Minibinder mutants against a metal dependent phosphohydrolase

The target was a metal dependent phosphohydrolase from Gammaproteobacteria.

Target sequence: MACWALANYFKLDLNIETLLKLALVHDLGEIDAGDTFLYAKDRTAAHHAERQCLQRLAGHPGNTISDLTELWEVQELGHSKEATLLKTVDRLLPFLLNISNEGKPWKENNVTKSQVSGAHAFIAETFPEIHQWVMHNIDEAVAKGWLSDD

Starting binder sequence: MRRRERRRILKRMLKNFDPDDGESVRRILVRFYDFMANPPDLDELMEYIRFFQIFVSRYYRSLYRRRNQ

Backbone model:
Amino acid sequence: MACWALANYFKLDLNIETLLKLALVHDLGEIDAGDTFLYAKDRTAAHHAERQCLQRLAGHPGNTISDLTELWEVQELGHSKEATLLKTVDRLLPFLLNISNEGKPWKENNVTKSQVSGAHAFIAETFPEIHQWVMHNIDEAVAKGWLSDD
Amino acid sequence: MRRRERRRILKRMLKNFDPDDGESVRRILVRFYDFMANPPDLDELMEYIRFFQIFVSRYYRSLYRRRNQ
């Protein structure tokens, strides 16, 4: 929903079918692994568990999607406009929830402005309007005391 | 339609929907689509995305509760 909504809002020149396939495959990878805190020091275990989940689904006797694992690799590691938008949304969703909770997860985990800015920096080249929106809201969160200015 | 009225509609729908009633789930999905297809600005689109994420979270928690009974 979010990827599609942003693509329509900005009239992005990208392949909608590819975008939707990547988004669906991304969600499948989370069936076993669950969520990992974005600013955790080591996300490697979650990435490995998601890959193993997709490998299990691809090998399932009922699976007719022969490129399922390859699609997951593209959404996780790819640099296409579609993969970058999916990654952007994947970063945006926790950011939106943290703002709505008055920065509670950031405060509880000692997350700084520099960490949040760094996690969203990749957006700037491909989706500058989305990045500008994020940076403005980071500055507002700092001004409200929800996020440390370091 | 005003910004505050749209947000109030979404909040009321999230409070009142029945995750065990397929028609209730269908109605709230249609409303999210209508709001996201024509947001007045980016601030509102981000707010609709946030509300949708709350809906998804509540719906999946309801499914897990039923599965684990």

All structures and binding outcomes here were computed, and none has been tested by experiment.

Mutant 1 carried Y64R, and the modelled interface was essentially unchanged. Neither tyrosine nor arginine at this position in the binder's third helix made steady contact with the target, which probably explains the indifference. The starting design remained the baseline.

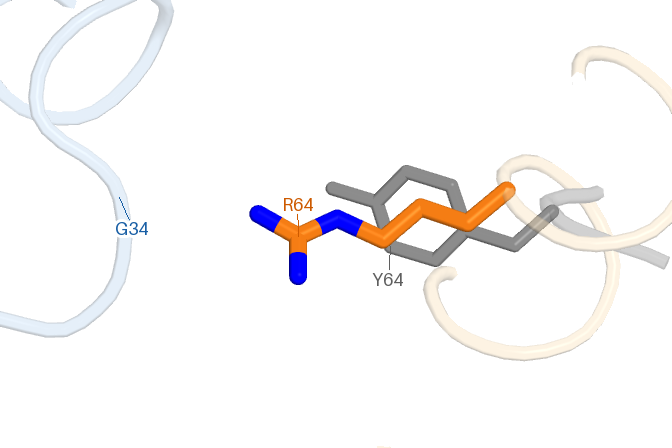
Y64R near target G34, with the old side chain gray, the new one orange and target residues blue. The close-ups each come from a single predicted structure, whose polar contacts are dashed; the text follows the consensus of the predictions, so the two can differ.

With D41E, L45K and Q53L, mutant 2 was expected to be a much weaker binder and was dropped. It could not be placed reliably on the target. In the baseline, loop residue D41 grazed target Y9, while in the third helix L45 lay against target A5, L6 and Y9, and Q53 against target L93 and L97. Putting a charged lysine on the nonpolar patch under L45 was a plausible cause, though it was not tested alone.

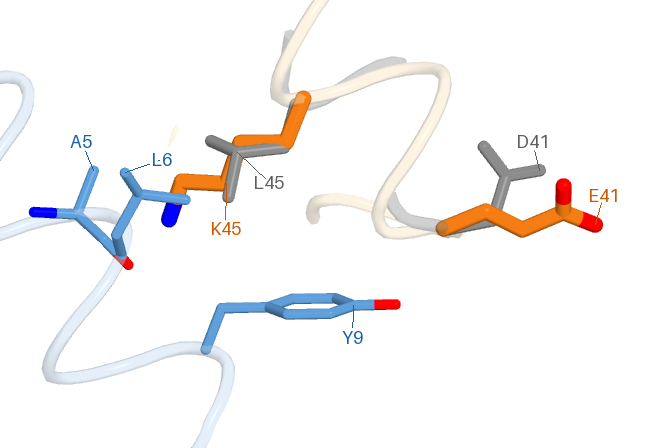
L45K and D41E, overlaid on the earlier design's pose, with target A5, L6 and Y9.

R50M, in mutant 3, improved the modelled interface and gave a new baseline. Like the arginine, the methionine rested on target L96 and S100 from the third helix. It likely suited the leucine better because it offered a long, flexible side chain without a charge needing water. Elsewhere, binder Y33 lost contact with target W4.

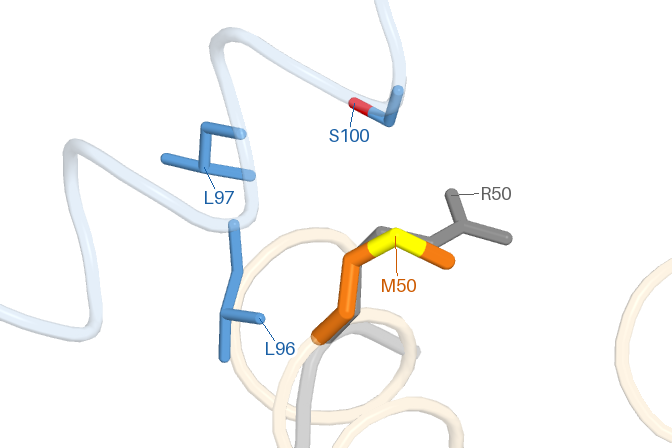
R50M with target L96, L97 and S100.

Mutant 4 combined P39A, L42F, D43P and M46F. The modelled interface deteriorated sharply, leaving no dependable binding pose, and the changes were discarded. Binder P39 had touched target Y9, and L42 had nestled against target Y9, F10 and W133, with a backbone hydrogen bond to Y9. D43 had hydrogen-bonded to target W133, and M46 had covered target L92, L96 and W133. Proline could not supply that side-chain bond, and the phenylalanines may have crowded the site.

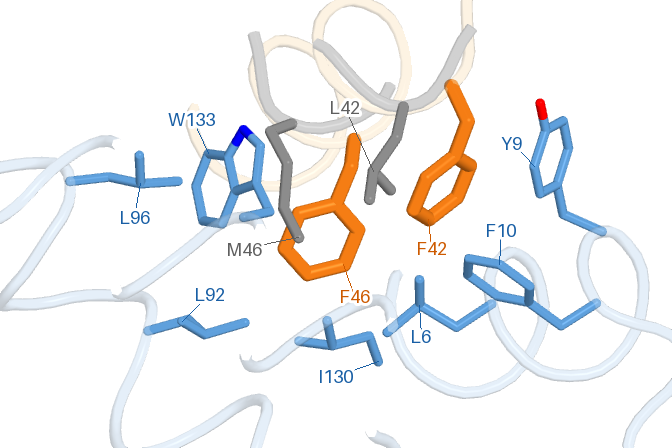
L42F and M46F with target L6, Y9, F10, L92, L96, I130 and W133.

M36F, Q53E and Y60R made mutant 5 a stronger predicted binder, and it became the baseline. In the second helix, F36 took over the methionine's contacts with target M1 and A5, perhaps offering them a broader, more rigid surface. E53 stayed against target L93 and L97, and position 60 had no steady partner before or after. With the partners unchanged, the gain could not be assigned to one change.

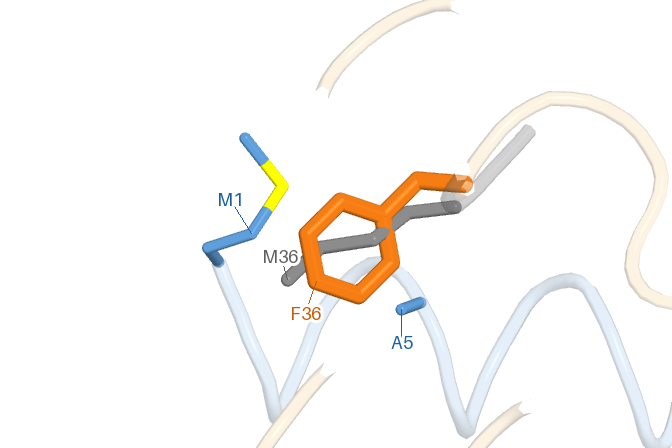
M36F with target M1 and A5.

Mutant 6, with D43N and F52L, was expected to bind far more weakly and was set aside. N43 still hydrogen-bonded to target W133, and L52, in the third helix, still touched target M1, so the contacts did not explain the loss. Aspartate may have been the better acceptor for the tryptophan's NH, or a ring may have suited M1 better.

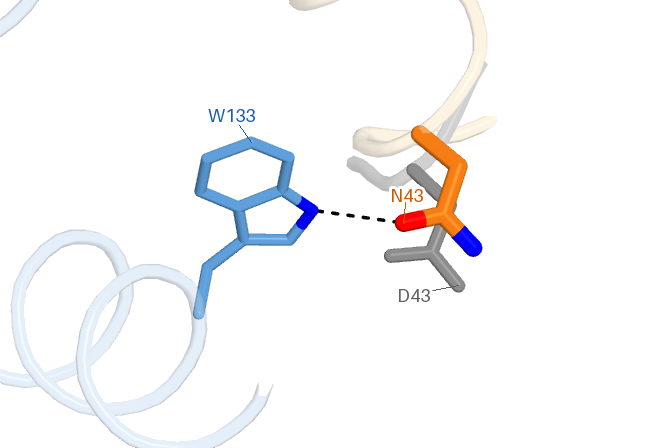
D43N with target W133.

K15R left the modelled interface of mutant 7 about the same and was not kept. It exchanged one positive side chain for another in the first helix, where neither engaged the target.

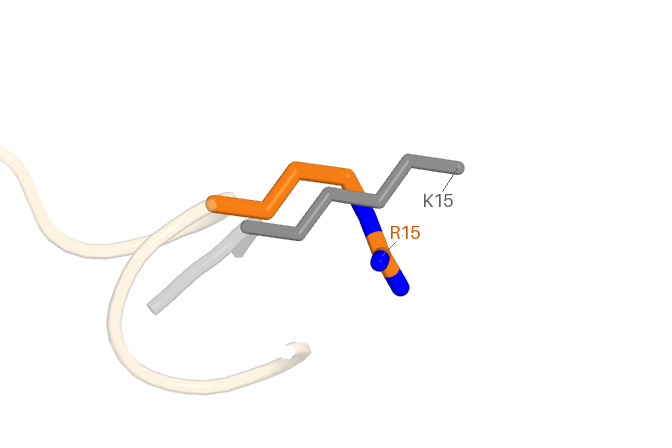
K15R, with no target residue close enough to draw.

For mutant 8, the changes were P39W, D41L and E53G, and the modelled interface deteriorated severely. No trustworthy pose emerged, so the baseline stood. The first two changes put larger hydrophobic groups into the loop beside target Y9, where proline may also have held the backbone in shape. Glycine removed the side chain lying on target L93 and L97 and could have loosened the third helix.

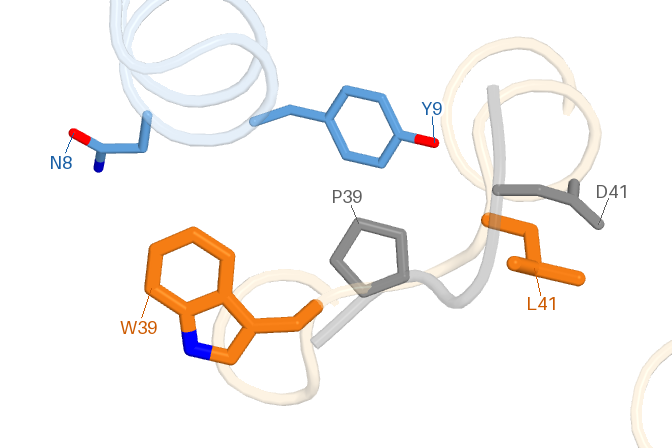
P39W and D41L with target N8 and Y9.

The modelled interface improved with F52H and S57Q, and mutant 9 became the baseline. H52 kept a flat ring against target M1. Farther along the third helix, Q57 reached target L97, which the short serine had not steadily touched. Binder R60 also formed a salt bridge with target E30. These added contacts may have helped, although the two changes were never separated.

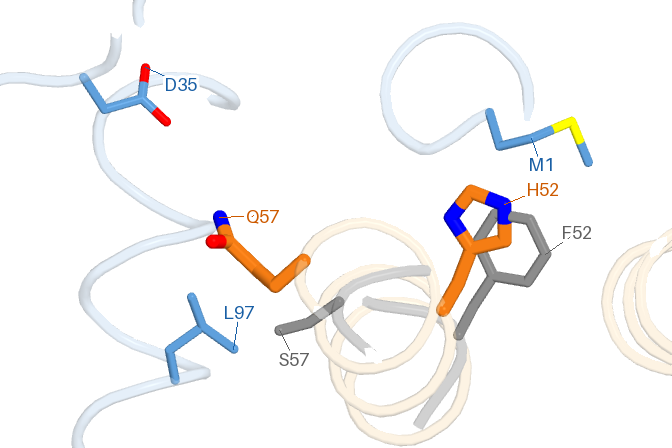
F52H and S57Q with target M1, D35 and L97.

Mutant 10 carried F36W, M46F, M50I and H52W. It was expected to be a far weaker binder, lacked a reliable pose and was dropped. Bulky tryptophans replaced both residues touching target M1. Stiffer side chains replaced M46, which had met target L92 and W133, and M50, which had met target L96 and S100. All were hydrophobic, suggesting that shape mattered as well as nonpolar character. M46F had now appeared in two poor mutants, but never alone.

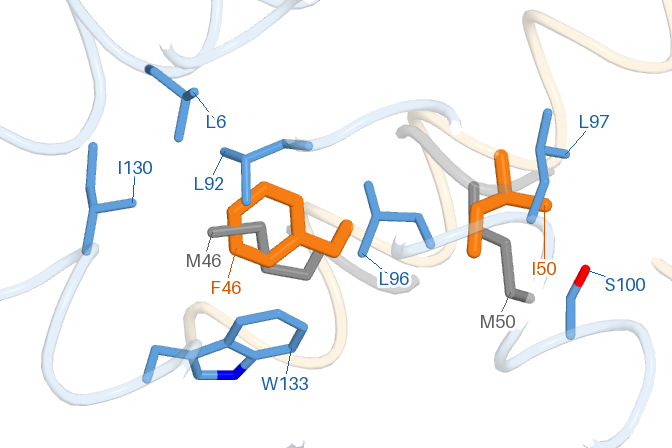
M46F and M50I with target L6, L92, L96, L97, S100, I130 and W133.

With Y48I, I49L, S62A and Y64R, all in the third helix, mutant 11 was expected to be a stronger binder and took over as the baseline. Only position 49 steadily touched the target. Its leucine kept target A2 and L6 but gave up L96, and binder L45 lost target A5, so added contacts did not account for the gain. Leucine and alanine favor helices more than isoleucine and serine do, which may have steadied the binder. Y64R alone had made little difference in the starting design.

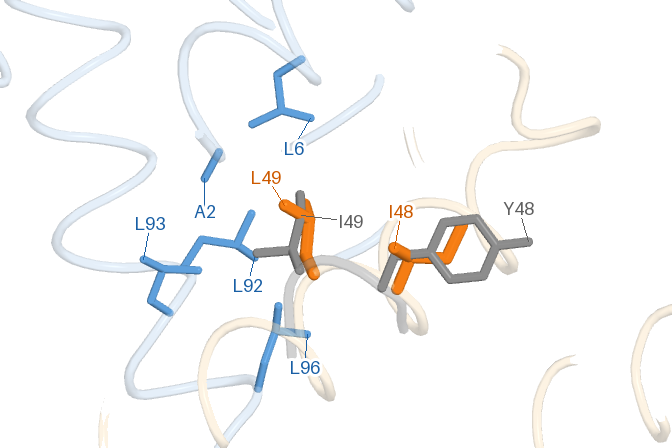
I49L and Y48I with target A2, L6, L92, L93 and L96.

D41N, L42E, D43Y and R60L caused a large deterioration in the modelled interface of mutant 12 and were not retained. N41 brushed target Y9 as before. E42 kept the backbone hydrogen bond and the contacts with target Y9 and F10, but lost target W133 and brought a charge into an aromatic cluster. Y43 only skimmed W133, without the hydrogen bond. L60 lost what had by then become faint contacts with target E30 and D35. The weakened hold on W133 was a likely contributor.

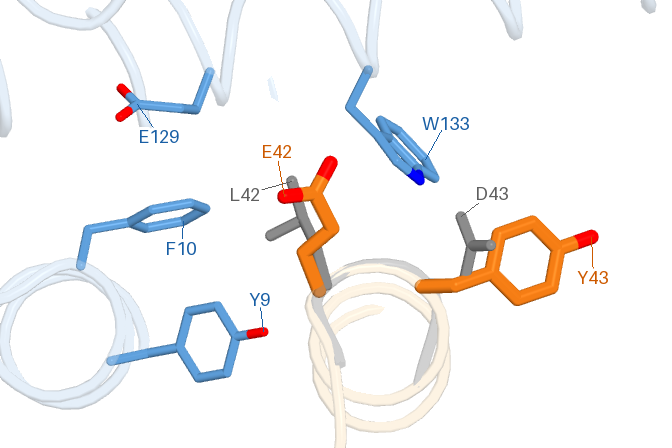
L42E and D43Y with target Y9, F10, E129 and W133.

Mutant 13, carrying I28R, F35L and N38Q, was expected to bind much more weakly and was discarded. These positions in the second helix and following loop had no steady target contact before or after. Yet binder F36 came away from target M1 and A5, and P39 from target Y9. Binder R3 gained a salt bridge with target E140, while R7 approached the like charge of target K144. The changes may have disturbed the binder's own packing and shifted its pose.

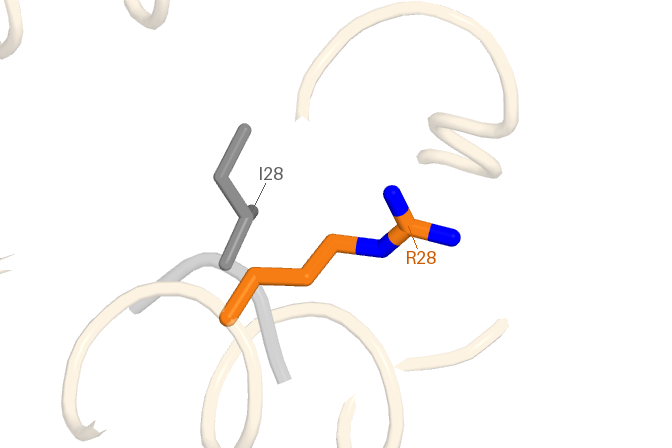
I28R, with the old binder overlaid on the new pose and no target residue close enough to draw.

L29D and Y33A, in mutant 14, had no appreciable effect on the modelled interface, and the baseline stayed. Neither position in the second helix had a steady target partner before or after. Binder Y33 had already left target W4, so removing its ring apparently cost little.

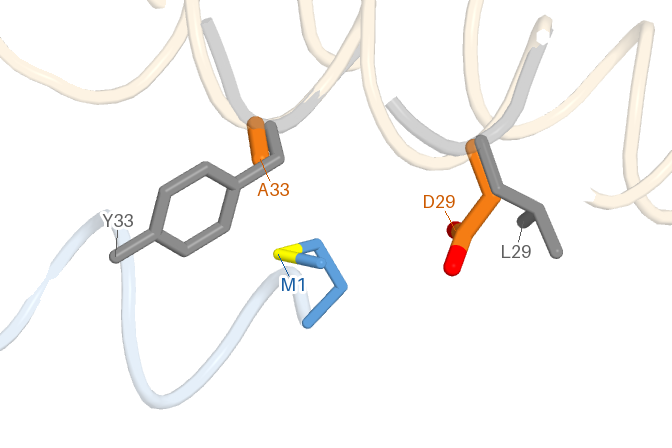
Y33A and L29D with target M1.

Mutant 15 carried L42F alone. It was expected to be a weaker binder and was not kept. The phenylalanine preserved the backbone hydrogen bond and the contacts with target Y9, F10 and W133, and also reached target L6 and I130. Touching more residues did not mean fitting better, and the ring was probably too large or rigid for a site that suited leucine.

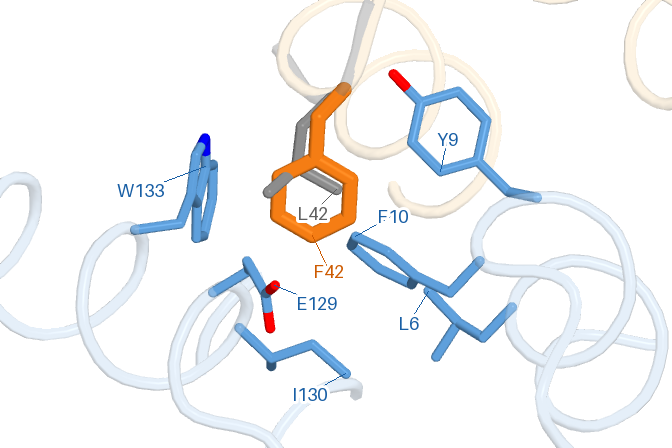
L42F with target L6, Y9, F10, E129, I130 and W133.

The modelled interface deteriorated with E53Y, so mutant 16 was set aside. Tyrosine lay against target L93 and L97 just as glutamate had, leaving no clear explanation in the contacts. A slimmer side chain with a polar tip may have fitted better, resting its carbons on the leucines while its end stayed in water.

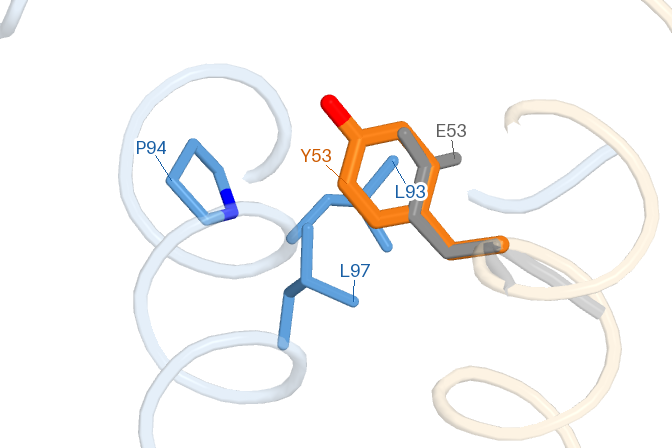
E53Y with target L93, P94 and L97.

S24D, L29D and N38Q made mutant 17 a weaker predicted binder, and the baseline held. None of these positions in the second helix and loop engaged the target before or after, and binder Y33 gained a contact with target M1. The contacts did not explain the decline. L29D had been tolerated alongside Y33A, whereas N38Q had also been part of the poor mutant 13.

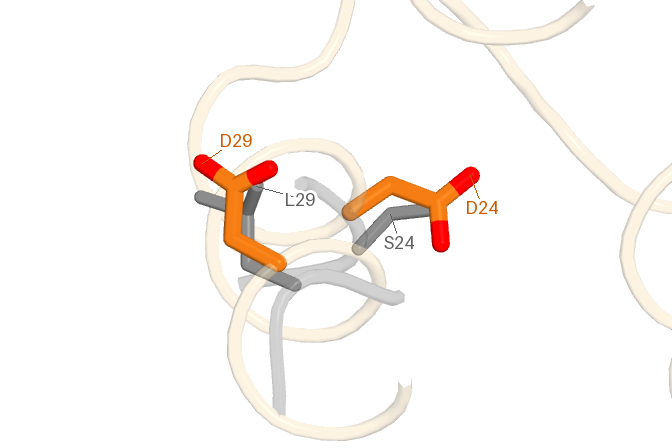
L29D and S24D, with no target residue close enough to draw.

Mutant 18 combined F36S, L49V, M50K and E53M, and was rejected when the modelled interface deteriorated greatly. The small S36 scarcely reached target M1 and A5. V49 kept target A2 but traded L6 for L96. K50 hydrogen-bonded to target S100 but put a charge back beside L96, and M53 stayed on target L93 and L97. Binder I54 gained contact with target L97, and R60 a salt bridge with target D27. These additions apparently could not offset the thinner nonpolar cover.

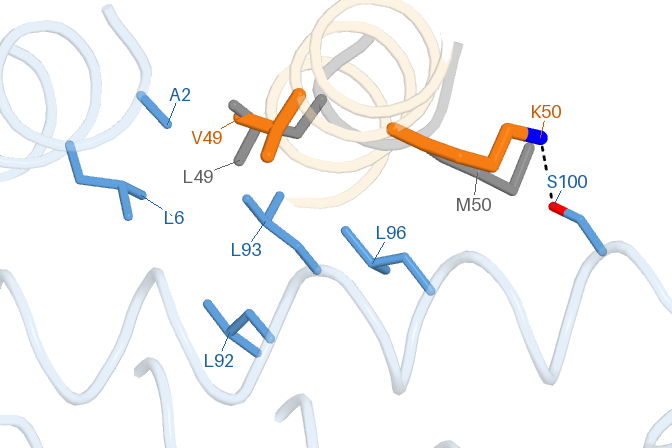
L49V and M50K with target A2, L6, L92, L93, L96 and S100.

Mutant 11 was the best design overall, with a confidently modelled interface far better than the starting one. It carried M36F, Y48I, I49L, R50M, F52H, Q53E, S57Q, Y60R, S62A and Y64R.

Final binder sequence: MRRRERRRILKRMLKNFDPDDGESVRRILVRFYDFFANPPDLDELMEILMFHEIFVQRYRRALRRRRNQ

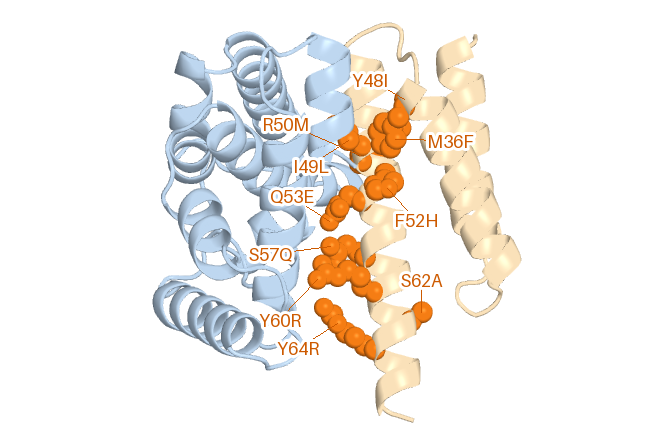
The final complex, with the target pale blue, the binder pale orange and side chains differing from the start as orange spheres.

The predictions favored a binder that covered the target's largely nonpolar helical surface with well-fitted side chains, mostly from its third helix. At the target's Y9, F10 and W133 cluster, they favored binder P39 and L45 against Y9, L42 among the rings, and D43 hydrogen-bonding to W133. Flexible methionines suited position 46, on target L92 and W133, and position 50, on target L96 and S100. Binder L49 covered target A2 and L6, with the moderate-sized rings of F36 and H52 at target M1. Target L93 and L97 accepted long polar side chains, with binder E53 on both and Q57 on L97, while I54 lay on target S100.

Single changes gave the clearest guidance, favoring methionine over arginine at 50, leucine over phenylalanine at 42, and glutamate over tyrosine at 53. Less directly, the predictions argued against charges at 42 and 45, replacing D43, very small or very bulky residues at 36, and remodelling the loop before the third helix. They also favored caution with residues such as I28 and F35, which made no steady target contact but may have supported those that did.